# Fitting an antibody to a mixed polar and hydrophobic surface

How does a binder cover hydrophobic side chains when charged and polar groups sit right beside them? Burying the first kind is favorable, but the second kind needs new partners once water is displaced. This is the problem posed by a largely helical site on the dinitrogenase iron-molybdenum cofactor biosynthesis domain-containing protein of Thermoanaerobacterium thermosaccharolyticum.

Target sequence: MSIRVAVASSDGKFINSHFGRTKSFLIFDVENKKYKFIEKRENNPACYFGEHTYEGMEKSIELISDCNAIIASRIGIGAATLLIKNGIHPYEVVGFINDVLDQFASKIDEKAII

Starting antibody Fv: VH: EVKLEESGGGLVQPGGSMKLSCAASGFDFGNDAMDWVRQSPEKGLEWVAEILPKLVNYAIHYAESVKGRFTVSRDDSKSSVYLQMNSLRAEDTGIYYCSGPRGKYWGQGTLVTVSA VL: QVVLTQSPGIMSASPGEKVTITCSASSSVSFLYWFQQKPGTSPKLWIYSTSKLESGVPARFRGSGSGTSYSLTISRMEAEDAATYYCQQWDLTTTTFGGGTKLEIK

Structure prediction before any mutation:
Amino acid sequence: MSIRVAVASSDGKFINSHFGRTKSFLIFDVENKKYKFIEKRENNPACYFGEHTYEGMEKSIELISDCNAIIASRIGIGAATLLIKNGIHPYEVVGFINDVLDQFASKIDEKAII
Amino acid sequence: EVKLEESGGGLVQPGGSMKLSCAASGFDFGNDAMDWVRQSPEKGLEWVAEILPKLVNYAIHYAESVKGRFTVSRDDSKSSVYLQMNSLRAEDTGIYYCSGPRGKYWGQGTLVTVSA
Amino acid sequence: QVVLTQSPGIMSASPGEKVTITCSASSSVSFLYWFQQKPGTSPKLWIYSTSKLESGVPARFRGSGSGTSYSLTISRMEAEDAATYYCQQWDLTTTTFGGGTKLEIK
Repeated sequence: MSIRVAVASSDGKFINSHFGRTKSFLIFDVENKKYKFIEKRENNPACYFGEHTYEGMEKSIELISDCNAIIASRIGIGAATLLIKNGIHPYEVVGFINDVLDQFASKIDEKAII
Repeated sequence: EVKLEESGGGLVQPGGSMKLSCAASGFDFGNDAMDWVRQSPEKGLEWVAEILPKLVNYAIHYAESVKGRFTVSRDDSKSSVYLQMNSLRAEDTGIYYCSGPRGKYWGQGTLVTVSA
Repeated sequence: QVVLTQSPGIMSASPGEKVTITCSASSSVSFLYWFQQKPGTSPKLWIYSTSKLESGVPARFRGSGSGTSYSLTISRMEAEDAATYYCQQWDLTTTTFGGGTKLEIK
């Protein structure tokens, strides 16, 4: 069983991006306690120059609507609510992408996320 | 296998009360939003209530038509969601479903009939 | 509160015909979903995020639209497609359904 995970990262190596401010998502498939990079998706941040739009947040969530999980350094309660209602489980983590995904893949109950 | 099973429906008089239950299995219930949706021939599908998981403070929202009369709750230790219905009206008659996030999972429904 | 108006309420189509069902919103919506329901069964998620097919949905189905105007299209009607279709929208606090479109096979 495969789980698709979006990661909010600005440099492709470290998870340091707030969900609402990230300019890109890195997409991984997780299966058999391993992960594989799929693609990068460009994003127009929902929070830009101190300004919020619910349309921008909704578009970011729509962009990753095929994902089962999203990993970002911070996810506001409004964004977390929308993600959960879309069936996308939010995780707040700071760290190197490889380390975080290794832990995620080794510990995840794939059946529980679906 | 994901399974949702509603129970507690039946016949009740206007002004009466009833409590519905939905037992869930096969997924991480504690991290998912749950909804109550009802269906009648007159109105089709009608959303009733949602309850969000602990991560977002168990936020609760109701359809305007039931606000103040219905109370949704959940017990994560029992993987169950509940709907307490008070001051029931004829227009509350219908099949009540519990539903998972995005409407991906539905129970079979339980019939509530409000009739004098 | 957003009102979803589906059209038509009932329609029939012969096998092989193109079918289009519409869902009109009273104000702009963000998340527009479609459900299929057959008599005696629970609704099934059919199309999510306007245009994405749920797993197991035949490729002859297509969802489209934006703003206040959305549609579900079947490129070639099949007998198994006869059902009632509901559109749904939701936001942070509310969810609403359309009144449904009953699609019958001729």

Numbering is sequential along each chain. Nothing here is measured; structures and outcomes alike are computed.

## Trial 1

Problem: In the model, does light-chain K52D tighten or loosen the complex?

Solution: Neither. Light-chain Lys52 in CDR-L2 hydrogen-bonds to target Ser65 and the Glu62 backbone, while aspartate only grazes Ser65. Those bonds appear dispensable, and the starting design stays.

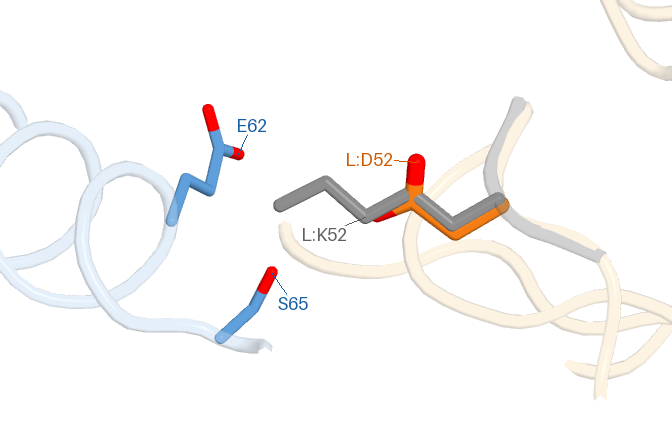
Light-chain K52D, with the old side chain gray, the new one orange, and target Glu62 and Ser65 blue. Dashes in these pictures mark polar contacts in a single prediction; the discussion ignores those that don't recur across predictions.

## Trial 2

Problem: Can you help me understand how heavy-chain R102K affects recognition?

Solution: Predicted recognition looks essentially the same. Either long, positive side chain in CDR-H3 rests against target Asn86. Arginine stays.

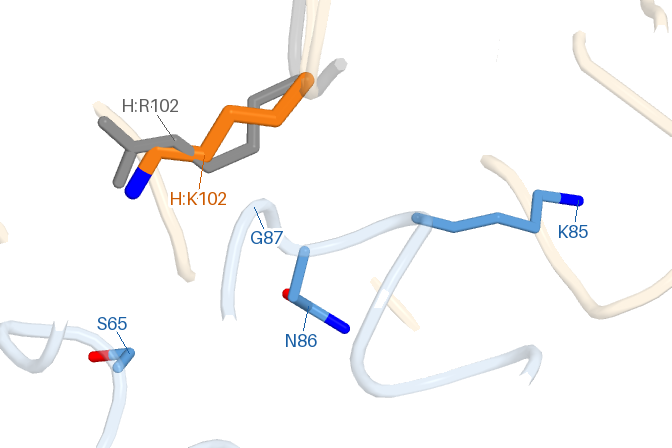
Heavy-chain R102K near target Ser65 and Asn86.

## Trial 3

Problem: Tell me, does light-chain S49L make the binder less sticky?

Solution: No, it is predicted to be about equally sticky. Both residues merely brush the target around Ser65. Elsewhere, new packing against target His89 and Tyr54 accompanies a lost bond to Ser65. Serine stays.

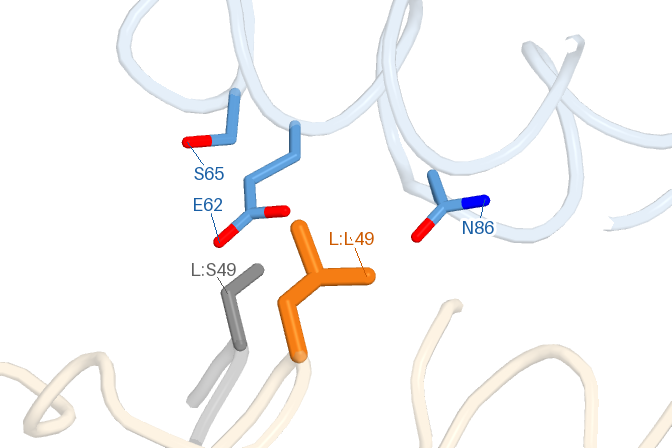
Light-chain S49L near target Glu62, Ser65 and Asn86.

## Trial 4

Problem: Does heavy-chain N31K tighten or loosen the modelled complex?

Solution: It tightens the modelled complex. Heavy-chain Asn31 in CDR-H1 scarcely reaches target Ile84 and His89, whereas lysine hydrogen-bonds to target Tyr91, probably thanks to its greater length. This becomes the best design so far.

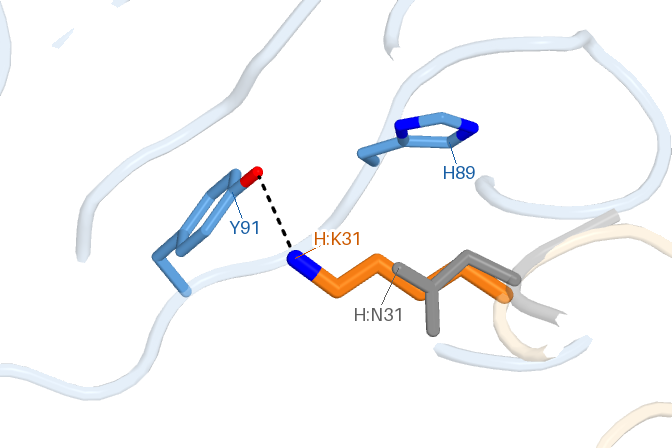
Heavy-chain N31K near target His89 and Tyr91.

## Trial 5

Problem: How do heavy-chain E50Q and L52Q with light-chain F31I affect recognition?

Solution: Predicted recognition suffers badly, and all are dropped. Beforehand, heavy-chain Glu50 forms a salt bridge with target Lys85, heavy-chain Leu52 meets target Thr81 and Lys85, and light-chain Phe31 covers target Glu58, Ile61 and Asn86. Losing the charge pair may hurt, but the variant cannot be placed reliably.

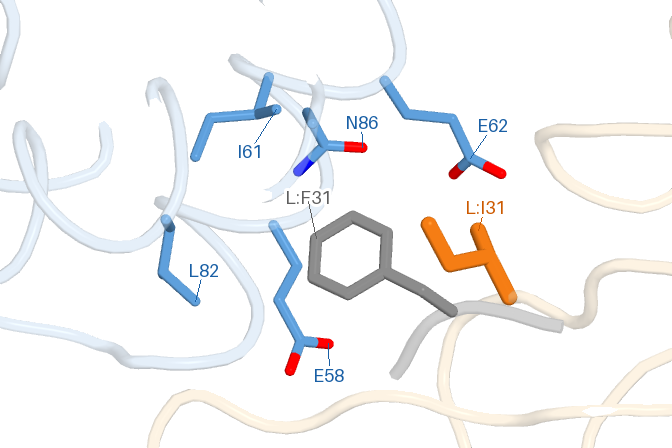
Light-chain F31I, overlaid on the earlier pose, near target Glu58, Ile61 and Asn86.

## Trial 6

Problem: With light-chain E54D, does the binder become less sticky?

Solution: No, expected stickiness is about equal. Neither acid keeps a lasting contact with the target from this CDR-L2 position. Glutamate stays.

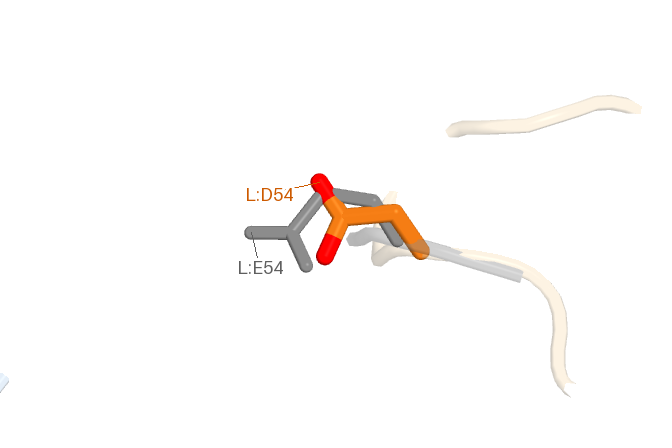
Light-chain E54D, with no target residue close enough to draw.

## Trial 7

Problem: In the model, does heavy-chain P101F tighten or loosen the complex?

Solution: It greatly loosens the modelled complex, so proline stays. This CDR-H3 proline skims target Ile84 and Gly87. Phenylalanine presses against Gly87 and His89, but the heavy chain loses its hydrogen bonds to target Tyr91 and His89 and its contact with Pro90. The bulky ring plausibly displaces the neighboring loops.

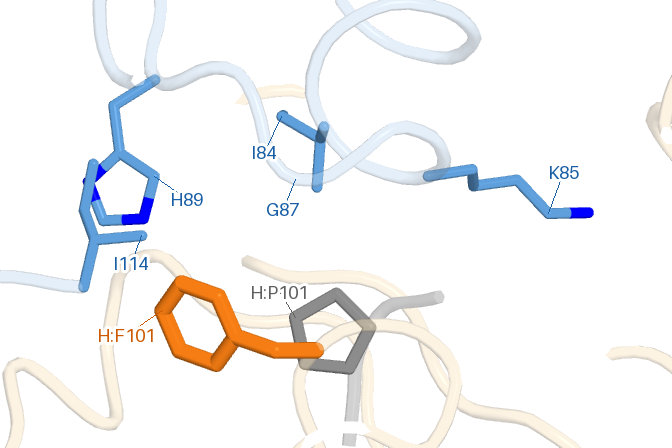
Heavy-chain P101F near target Ile84, Gly87 and His89.

## Trial 8

Problem: What does light-chain T94S do to recognition?

Solution: Computed recognition hardly changes. Neither CDR-L3 residue steadily engages the target, so the methyl group seems unimportant. Threonine stays.

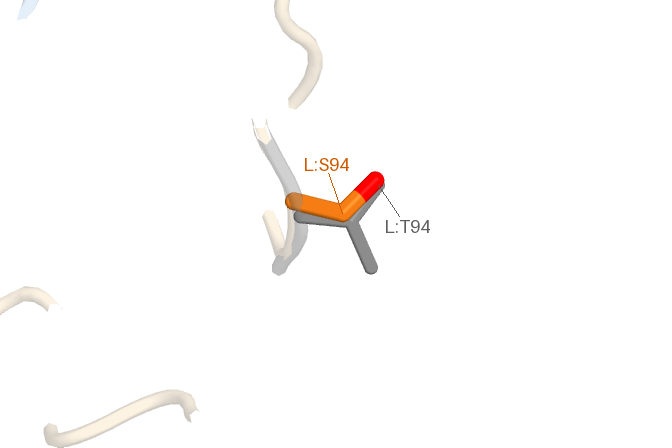
Light-chain T94S, with no target residue within drawing distance.

## Trial 9

Problem: Do heavy-chain F27W, K31W and P53F leave the binder less sticky?

Solution: Yes, it is predicted to be far less sticky, and none is kept. Originally, heavy-chain Phe27 grazes target Lys111 and Ala112, heavy-chain Lys31 bonds to target Tyr91, and heavy-chain Pro53 sits against target Ile84. Larger rings may crowd the interface, though no dependable structure confirms this.

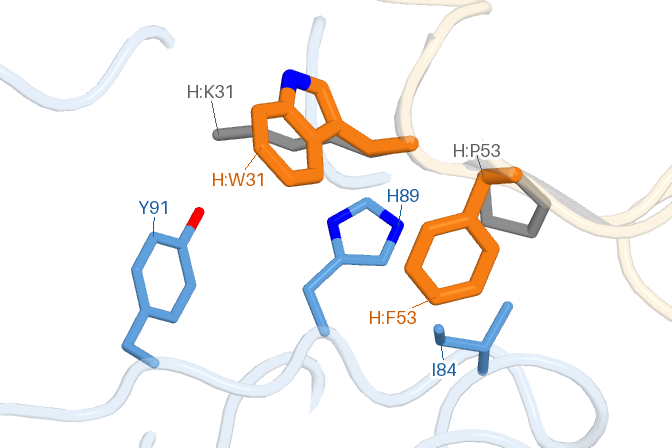
Heavy-chain K31W and P53F, overlaid on the earlier pose, near target Ile84, His89 and Tyr91.

## Trial 10

Problem: Do heavy-chain E50Y and R102H with light-chain T93Y tighten or loosen the complex?

Solution: They loosen the modelled complex sharply and are discarded. They replace, respectively, the charge partner of target Lys85, an arginine against target Asn86, and a threonine skimming Lys85. The missing salt bridge is again a suspect, but the new arrangement is uncertain.

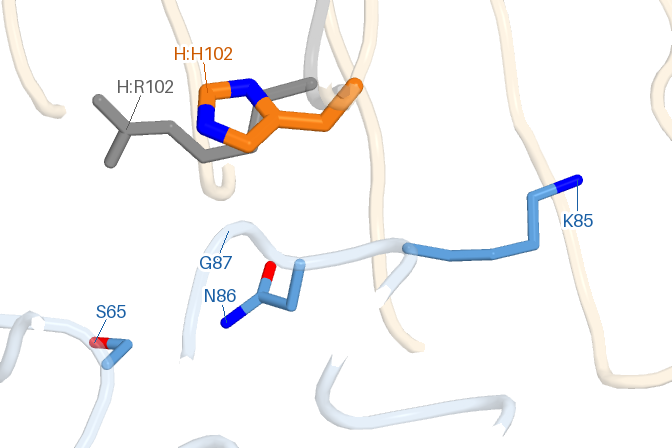
Heavy-chain R102H near target Lys85 and Asn86.

## Trial 11

Problem: How does recognition respond to heavy-chain L52I and V56A with light-chain Y48H?

Solution: Predicted recognition suffers greatly, so none is kept. In CDR-H2, the leucine contacts target Thr81 and Lys85, and the valine covers target Ile77, Ala80 and Ile84. The framework tyrosine brushes target Ser65 and Asp66. Alanine may underfill the hydrophobic patch, but no trustworthy pose emerges.

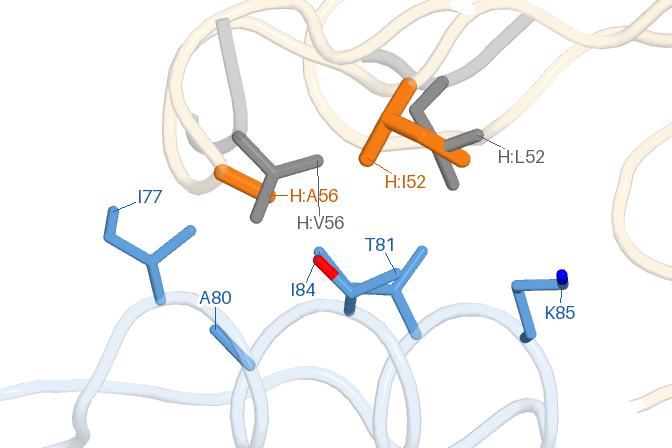
Heavy-chain V56A and L52I near target Ile77, Ala80, Thr81 and Ile84.

## Trial 12

Problem: Is the binder less sticky with heavy-chain G26W and V56W plus light-chain Y33A?

Solution: Yes, much less, by prediction, and all are dropped. The glycine only grazes target Lys111. Tryptophan may overfill the valine's hydrophobic patch, and alanine cannot reproduce the tyrosine's hydrogen bond to target Asn86. With the variant's placement unresolved, either could contribute.

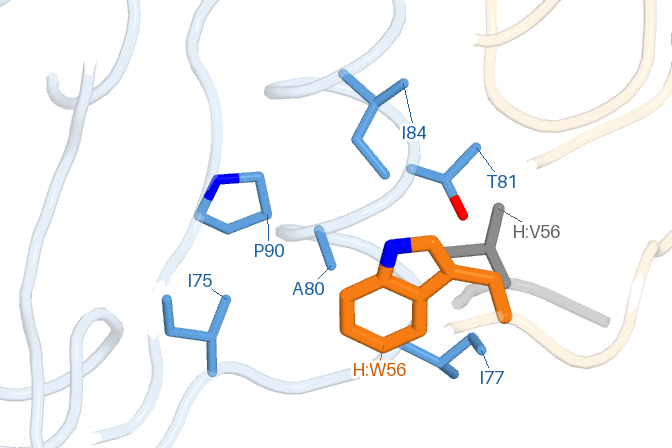
Heavy-chain V56W near target Ile77, Ala80 and Ile84.

## Trial 13

Problem: Does light-chain Y48F tighten or loosen the complex?

Solution: Neither; the modelled complex is about as tight. Removing the hydroxyl trades glancing contacts with target Ser65 and Asp66 for packing against Ser65, apparently an even exchange. Tyrosine stays.

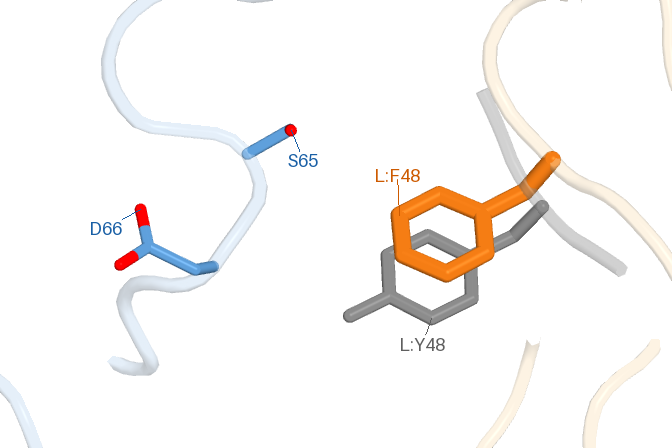
Light-chain Y48F near target Ser65 and Asp66.

## Trial 14

Problem: What happens to recognition with heavy-chain K31N and A33V plus light-chain S49G?

Solution: Predicted recognition suffers, and none is kept. Valine settles against target Ile84, while glycine gives up faint contacts. Hydrogen bonds to target Tyr91, His89 and Asn86 disappear. Reversing trial 4 probably explains part of the decline.

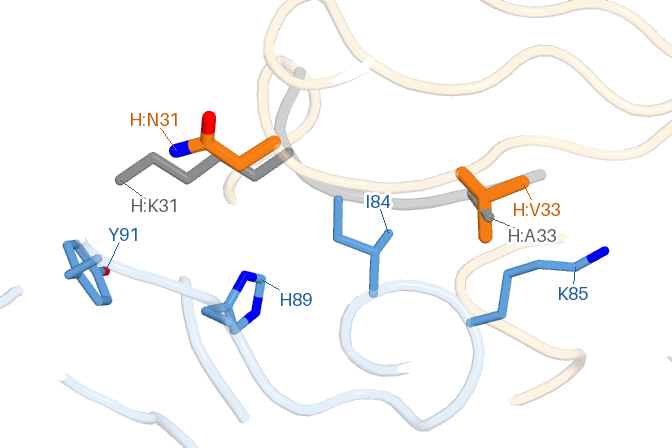
Heavy-chain K31N and A33V near target Ile84, His89 and Tyr91.

## Trial 15

Problem: Tell me, do heavy-chain G26Y and F27N with light-chain W90I make the binder less sticky?

Solution: No, it is predicted to be far stickier, and becomes the best design so far. Heavy-chain Asn27 hydrogen-bonds to the backbone of target Lys111, a residue that phenylalanine only brushes. Heavy-chain Tyr26 makes no lasting contact. Light-chain Ile90 keeps tryptophan's contact with target Lys85 but not Asn86.

Elsewhere, heavy-chain Ala33 meets target Lys85, heavy-chain Arg102 bonds to the target Ser65 backbone, and light-chain Phe31 reaches target Glu62. The interface seems to settle more closely, but no single substitution can take the credit.

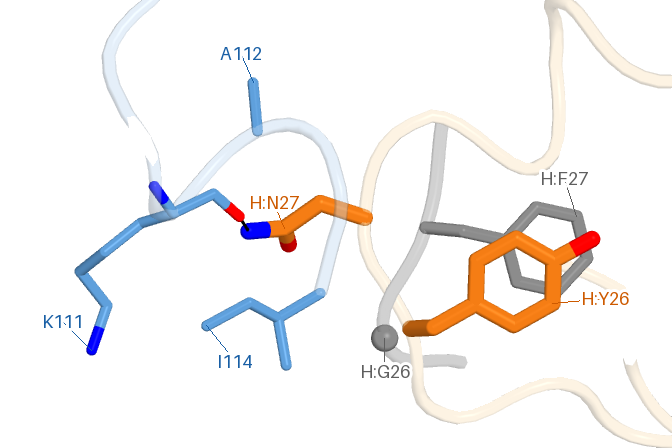
Heavy-chain F27N and G26Y near target Lys111, Ala112 and Ile114.

## Trial 16

Problem: Do heavy-chain E50R and light-chain D91Q and L92I tighten or loosen the complex?

Solution: They loosen the modelled complex severely and are discarded. Beforehand, both light-chain residues make backbone hydrogen bonds with target Lys85, and the leucine also lies against target Tyr54, Gly78 and Thr81. Arginine may repel the lysine that glutamate attracts, although the variant has no reliable pose.

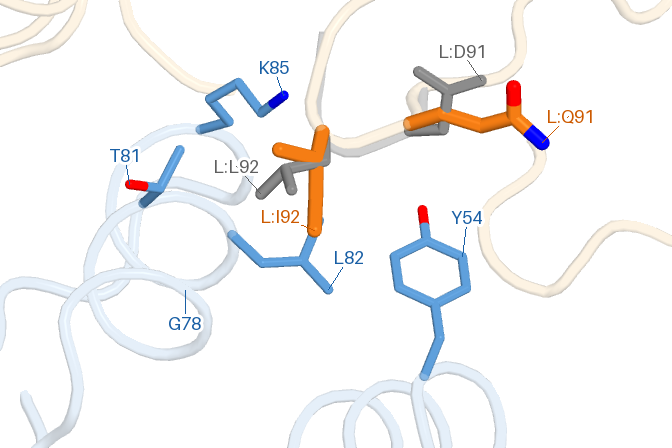
Light-chain L92I and D91Q near target Tyr54, Thr81 and Lys85.

## Trial 17

Problem: How do heavy-chain A33V and light-chain T94S and T95I affect recognition?

Solution: Predicted recognition looks essentially the same, so none is kept. Valine adds contact with target Ile84, but heavy-chain Leu52 loses target Lys85, perhaps cancelling the gain. Serine preserves a backbone bond to that lysine, and isoleucine, like threonine, only skims it.

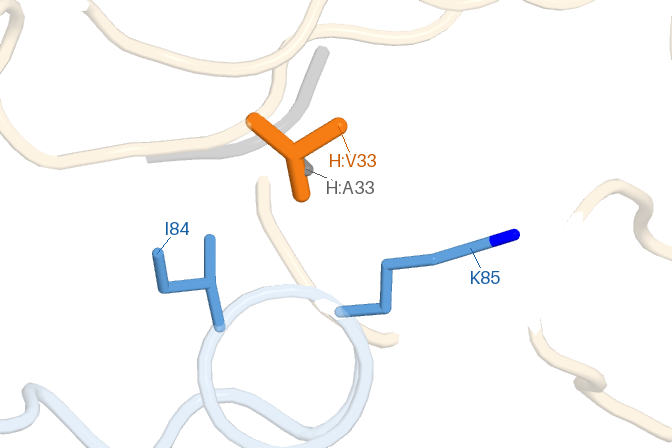
Heavy-chain A33V near target Ile84 and Lys85.

## What this target wants

The best design overall comes from trial 15. It carries heavy-chain G26Y, F27N and N31K with light-chain W90I, and is predicted to bind far better than the start.

Final sequence: VH: EVKLEESGGGLVQPGGSMKLSCAASYNDFGKDAMDWVRQSPEKGLEWVAEILPKLVNYAIHYAESVKGRFTVSRDDSKSSVYLQMNSLRAEDTGIYYCSGPRGKYWGQGTLVTVSA VL: QVVLTQSPGIMSASPGEKVTITCSASSSVSFLYWFQQKPGTSPKLWIYSTSKLESGVPARFRGSGSGTSYSLTISRMEAEDAATYYCQQIDLTTTTFGGGTKLEIK

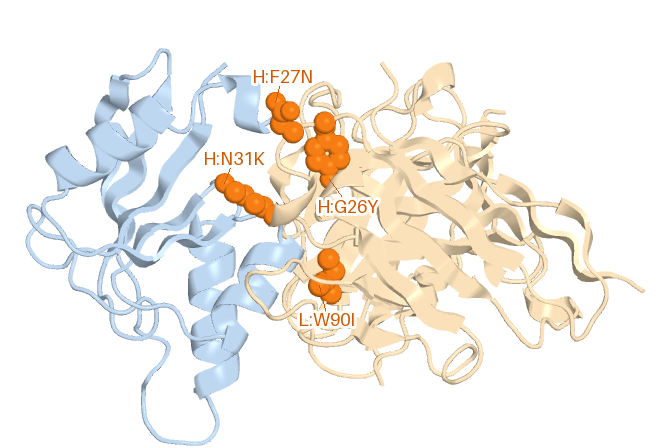
The final complex, with the target pale blue, the binder pale orange, and side chains differing from the start as orange spheres.

The predictions favor surrounding target Lys85 with an acid, heavy-chain Glu50, and backbone hydrogen bonds from CDR-L3. They favor moderately sized hydrophobic residues, heavy-chain Leu52, Pro53 and Val56, along the target helix from Ile77 to Lys85. Light-chain Phe31 and Leu92 add packing, and light-chain Tyr33 bonds to target Asn86. These positions change only in groups, so their individual importance is inferred.

Toward the edge, the predictions favor polar side chains with suitable reach: heavy-chain Lys31 for target Tyr91, the one gain isolated to a single substitution, and possibly heavy-chain Asn27 for the target Lys111 backbone. Single substitutions around CDR-L2 make little difference. The predictions argue against a bulky ring in place of heavy-chain Pro101, and against combinations that remove the acid facing target Lys85 or resize the hydrophobic residues of CDR-H2.